Engineer: The target is a DUF4189 domain-containing protein from Stenotrophomonas: MPPRQTGRWHSRYGAIAQSKSTALAGASAGRESAEEALAEALEKCSAEGAKDCEALLTYSNQCAAWVVPKVEGPGYRWGVAAGKTIRQAKKNAEGRCKDPKGGKCEVFYSACSEPFFEKF

The starting nanobody, numbered sequentially, is: QVQLVESGGGLVQPGGSLRLSCAASGSTFSYKLRGWYRQAPGKQRELVAHIASGGTPIYADSVKGRFTISRDNAKNTVYLQMNSLKPEDTAVYYCNERPPFKASDSGSTSSRYESWGQGTQVTVSS

Co-folded model of the target and the binder:
Amino acid sequence: MPPRQTGRWHSRYGAIAQSKSTALAGASAGRESAEEALAEALEKCSAEGAKDCEALLTYSNQCAAWVVPKVEGPGYRWGVAAGKTIRQAKKNAEGRCKDPKGGKCEVFYSACSEPFFEKF
Amino acid sequence: QVQLVESGGGLVQPGGSLRLSCAASGSTFSYKLRGWYRQAPGKQRELVAHIASGGTPIYADSVKGRFTISRDNAKNTVYLQMNSLKPEDTAVYYCNERPPFKASDSGSTSSRYESWGQGTQVTVSS
């Protein structure tokens, strides 16, 4: 017979949304479903009047980071990524970020949505 | 520490115009919103307008078509042109600078990057 459970893991979800036209953004972490996480990120993104909020990232049981260049200019890119740890998420996001003057990108947002253990 | 200094407030008659300025020291516009909020006596502070670098301005419905926000990145200054002023526009107007980001919880973007000016009074009265 399998061992008796003494608890169970619950997945946790997060999301990041952005309006390209206004640059407004929103995020959620630690939510109980992917749908809830996305809905909340979109709500936060649109709370001040943005009409074109869209998902940039949804993730579960991981961490996320969003890094930005210090200056805007031709060829710049923001980096958004998930990773198993906050350090890995930041590293993954930094790899996608491009500063037009070759400078370092800065962490704009990071969060973790780690699973929750419910003890019986 | 970012310092925001508002100017341009005053007393005007209904239908008049004012231009508010918000000069900043020690900050960049690259990824932050600069904007205006207002607070009338006994009311909550409300958004008037804000703009990110290179982004489309956002206006409160009550001021659309009458107010225009603009920015001069060389002077690190944001302007609010207020036309067709009404008594309902009477308030203290605050300049604000913040990340364009709202998070619901434990994320690590810091409200410590948010700055407020001291406020400038706008009074619209006959």

How does it sit?

Analyst: CDR3 pairs with target strands at A25, A27 and S110, with binder R98 forming a salt bridge to target E48. CDR1 meets target V68 and F108, and CDR2 reaches target S21, L24 and E72. All structures and binding changes here are computed, with no measurement to confirm them.

Engineer: Should Y31->F/K102->A/S111->R go into affinity maturation?

Analyst: Yes, predicted binding improves, making this the best design so far. CDR1's F31 keeps target V68 and trades F108 for P69, E72 and Y76. In CDR3, A102 shifts from target E48 to K44, where losing a positive charge may help. R111 makes no steady contact.

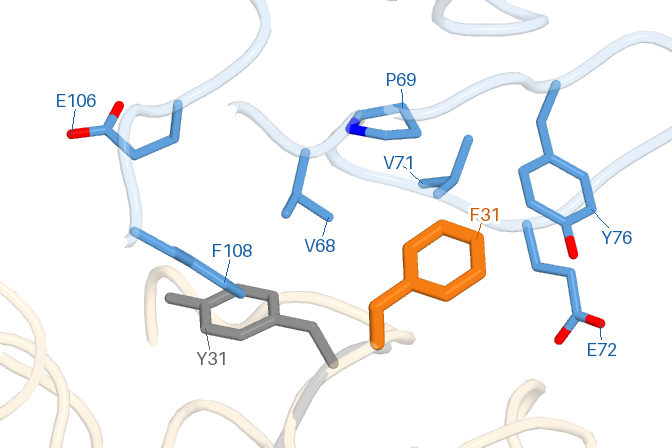
Y31->F near target V68, P69 and Y76, with old side chains gray, new ones orange and target residues blue. Each close-up shows one of several predicted models, with close polar atoms joined by dashes; the text follows the consensus of the predictions, so the two can differ.

Engineer: How would F31->Y/Y113->F change the interaction?

Analyst: It is predicted to weaken. Y31 adds a hydrogen bond to target V71's backbone, but CDR3's F113 loses the hydrogen bond to target E106 and packing on E106 and F108, perhaps the greater cost.

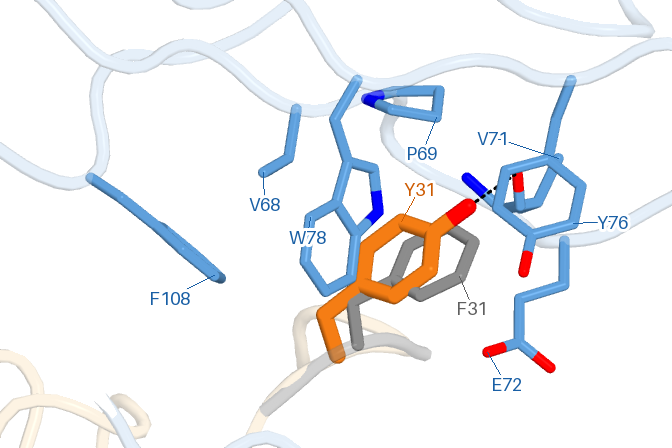
F31->Y near target V71, W78 and F108.

Engineer: Is L33->Q/A52->M/D105->G likely to gain or lose affinity?

Analyst: Lose, by the predictions. CDR1's polar Q33 only grazes target L24, which leucine covered, possibly outweighing CDR2's M52 reaching target A23 and W78. CDR3 position 105 has little contact either way.

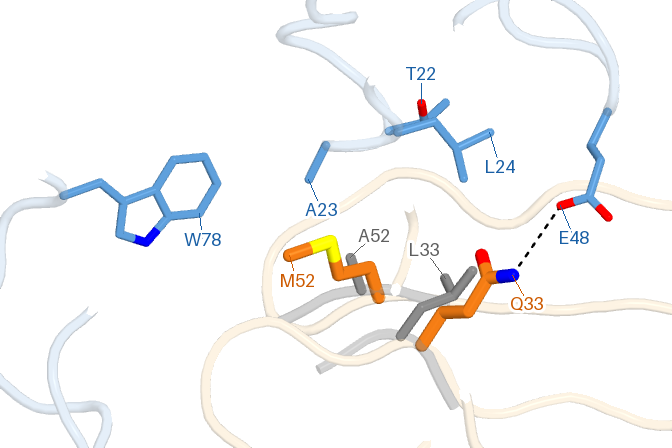
A52->M and L33->Q near target A23, L24 and W78.

Engineer: How does L33->F/G55->R/R98->T rank against the best design so far?

Analyst: Below it in predicted binding. F33 adds target A23, and CDR2's R55 hydrogen-bonds to target K20's backbone. But T98 gives up the salt bridge to target E48, a plausible cause.

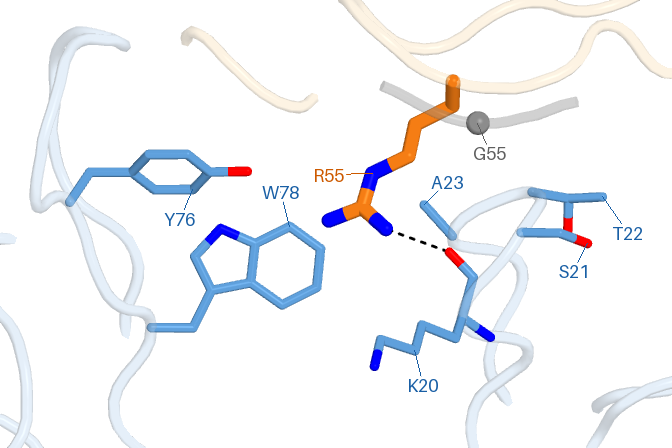
G55->R near target K20, T22 and W78.

Engineer: Does L33->V/S106->P belong in the maturation round?

Analyst: Yes, modelled binding improves, and both edits carry forward. V33 eases off target L24 while binder P100 settles onto it. CDR3's P106 only brushes target K44, so proline may work by stiffening the loop.

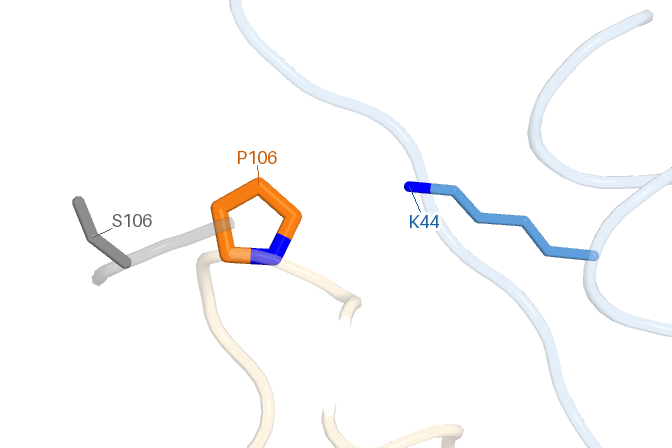
S106->P near target K44.

Engineer: What would R98->I/G107->D do to the interaction?

Analyst: It is predicted to weaken greatly, with no reliable pose to inspect. Isoleucine cannot form the salt bridge to target E48, and aspartate may strain CDR3 where glycine paired with target S110's backbone.

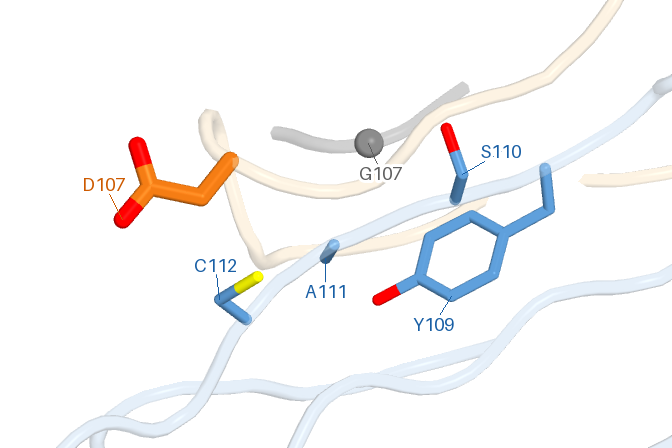
G107->D laid onto the earlier pose, near target Y109 and S110.

Engineer: Would F29->Y/A52->I/S108->R gain or lose affinity?

Analyst: A loss is expected. CDR1's Y29 trades target F108 for K70, and I52 rests on target A23. R108 takes over backbone pairing with target S110 from binder G107, while binder T109 loses its bonds to target V107 and F108. That rearrangement may hurt.

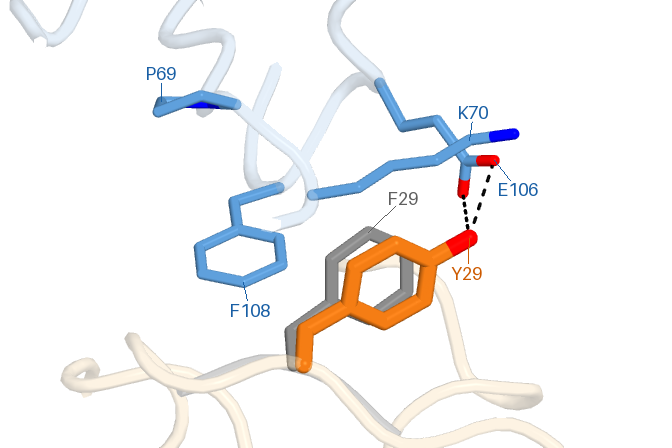
F29->Y near target K70, E106 and F108.

Engineer: Where does G55->N/R98->Y rank?

Analyst: Below the best design so far, as modelled. N55, like glycine, hardly reaches the target. Y98 hydrogen-bonds to target E48, but a neutral hydroxyl probably substitutes poorly for arginine's charge.

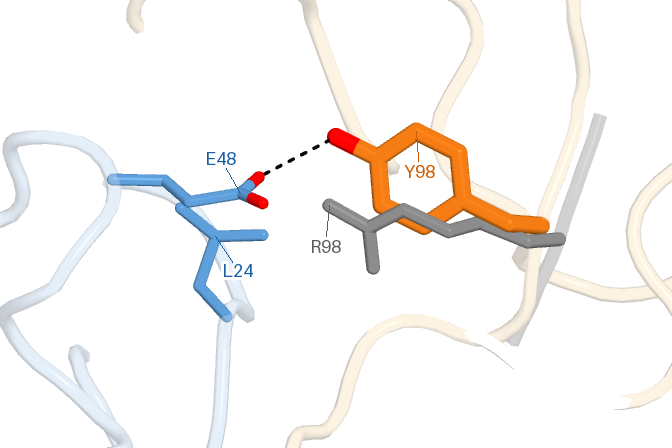
R98->Y near target L24 and E48.

Engineer: Should F31->I/I58->M go into maturation?

Analyst: No, predicted binding falls. I31 gains target W66 but loses P69 and Y76, suggesting a flat ring fits that patch better. CDR2's M58 exchanges target E48 for A50.

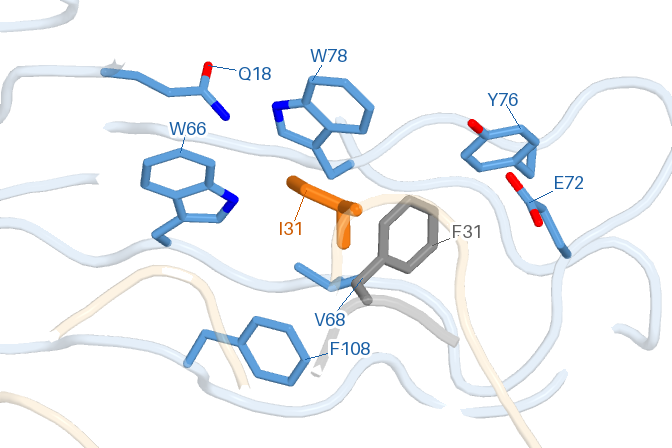
F31->I near target W66, V68 and Y76.

Engineer: How would H50->N/P100->L/G107->L affect the interaction?

Analyst: It is predicted to weaken sharply. CDR2's N50 trades packing on target L24 for a hydrogen bond to E48. L100 and L107 find nonpolar contacts but lose backbone bonds to target A25 and S110, respectively. Proline and glycine may be shaping CDR3 for that pairing.

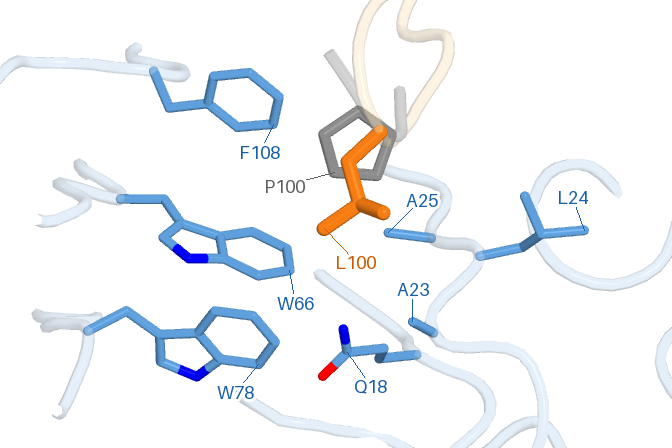
P100->L near target A23, A25 and W78.

Engineer: Is affinity likely to rise or fall with F31->W/T56->P/P100->F?

Analyst: A large fall is predicted. W31 adds hydrogen bonds to target P69 and E72, while F100 keeps the bond to target A25 and reaches W66 and W78. But CDR2's P56, lacking both an amide hydrogen and a hydroxyl, loses threonine's bonds to target S21. The larger rings may also distort the fit.

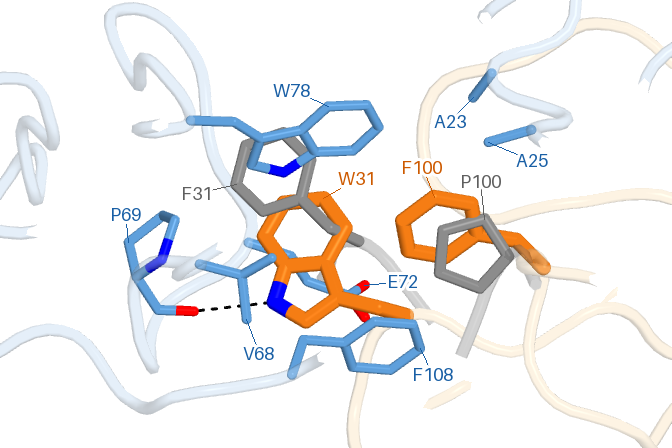
F31->W and P100->F near target P69, W78 and F108.

Engineer: How does A103->G/S110->I/R112->G rank?

Analyst: Above the best design so far in predicted binding, so it takes over. None of these CDR3 positions had steady contact. Now the pose shifts and I110 lies against target Y109, a suitable partner for a nonpolar side chain. The glycines make no steady contact but may let the loop resettle.

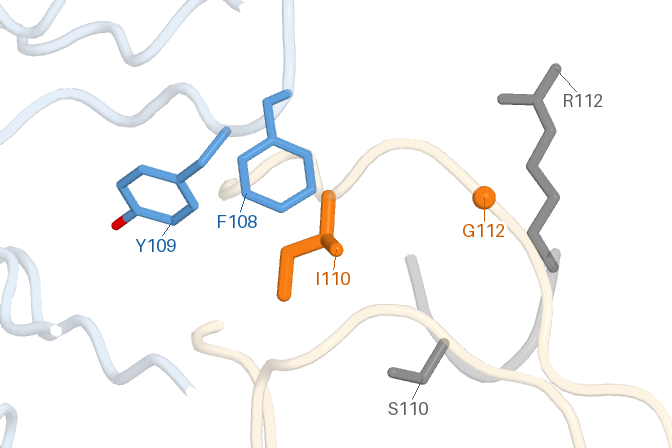
S110->I and R112->G near target F108 and Y109, with the old binder laid onto the new pose.

Engineer: Should S53->L/G54->R/T109->K join the maturation round?

Analyst: No, computed binding declines. In CDR2, R54 reaches target Y76, but L53 replaces a hydrogen bond to target E72 with nonpolar contact, probably a poor exchange beside a carboxylate. K109 keeps the backbone pairing with target S110.

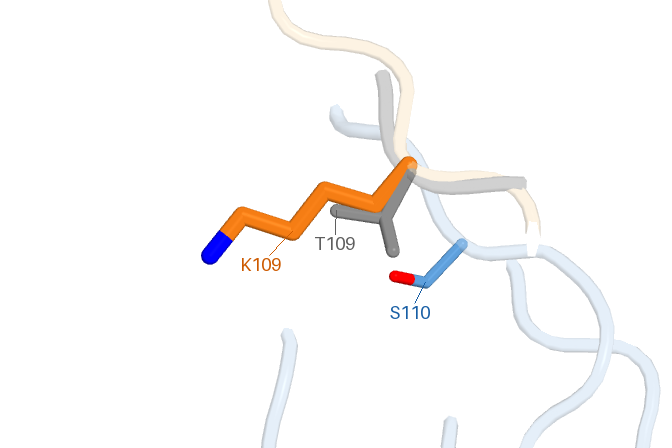
T109->K near target S110.

Engineer: How would D105->S/R111->S alter the interaction?

Analyst: It is expected to weaken greatly. In the current pose, D105 forms salt bridges with target R31 and K44, despite nearby E40, and R111 forms one with target E106. The serines lose these, which likely explains the drop, although position 111 keeps its backbone bond to target F108.

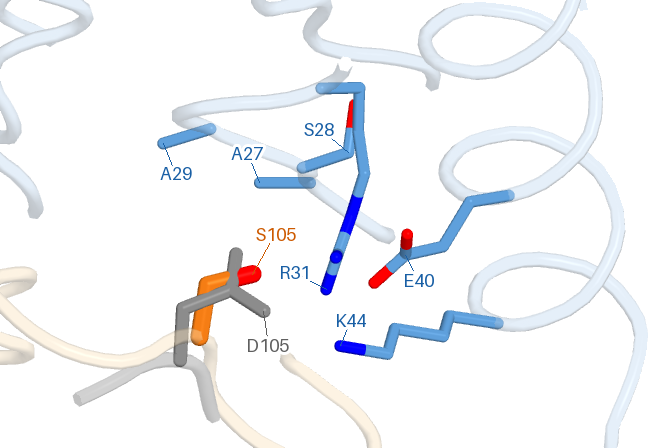
D105->S near target R31, E40 and K44.

Engineer: Would A52->D/F101->A gain affinity or lose it?

Analyst: A heavy loss is predicted, and the pose is too uncertain to read. Alanine removes the ring spanning target A25 through A27, W66, F108 and Y109, while aspartate puts charge where alanine met target A23. Either could be responsible.

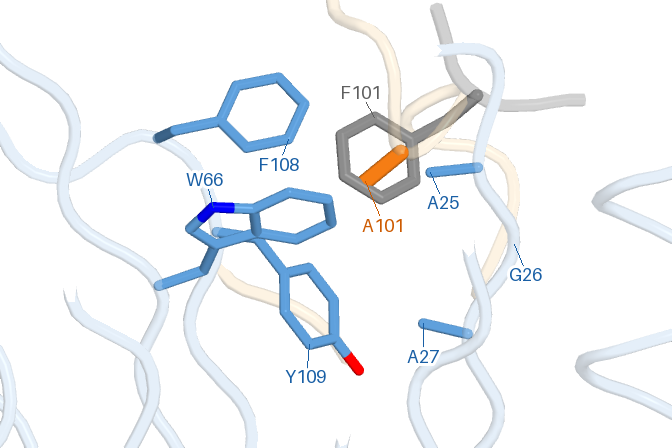
F101->A near target A25, W66, F108 and Y109.

Engineer: Which design is best overall?

Analyst: The one from trial 12, carrying Y31->F/L33->V/K102->A/A103->G/S106->P/S110->I/S111->R/R112->G. Its predicted binding is far better than the start's, with a confidently modelled interface: QVQLVESGGGLVQPGGSLRLSCAASGSTFSFKVRGWYRQAPGKQRELVAHIASGGTPIYADSVKGRFTISRDNAKNTVYLQMNSLKPEDTAVYYCNERPPFAGSDPGSTIRGYESWGQGTQVTVSS

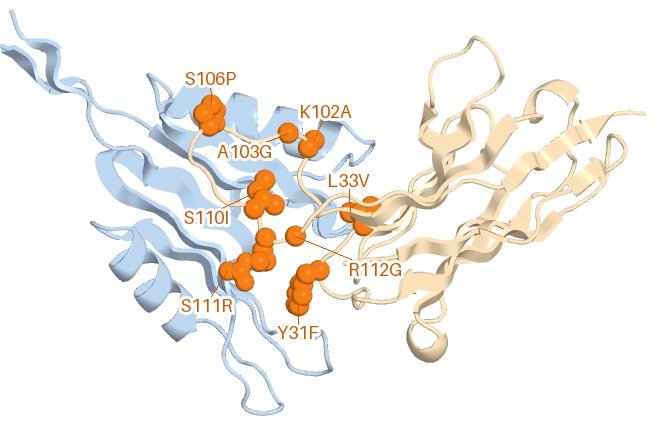
The final complex, target pale blue and binder pale orange, with side chains changed from the start as orange spheres.

Engineer: What does this target want from a binder?

Analyst: The edits came in groups, so individual preferences are inferences. The predictions favor nonpolar cover for the target's aromatic surface: binder F31 near V68 and Y76, F101 across W66, F108 and Y109, and I110 on Y109. They favor complementary charges, with binder R98 at target E48, D105 at R31 and K44, and R111 at E106. They also favor backbone pairing from binder T56, P100, T109 and R111, a hydroxyl at binder 53 for target E72, and small residues at binder 52 and 107.

They disfavor removing those salt bridges, replacing P100 or F101, and disrupting backbone pairing. Extra contacts from bulkier side chains often come with worse predicted binding.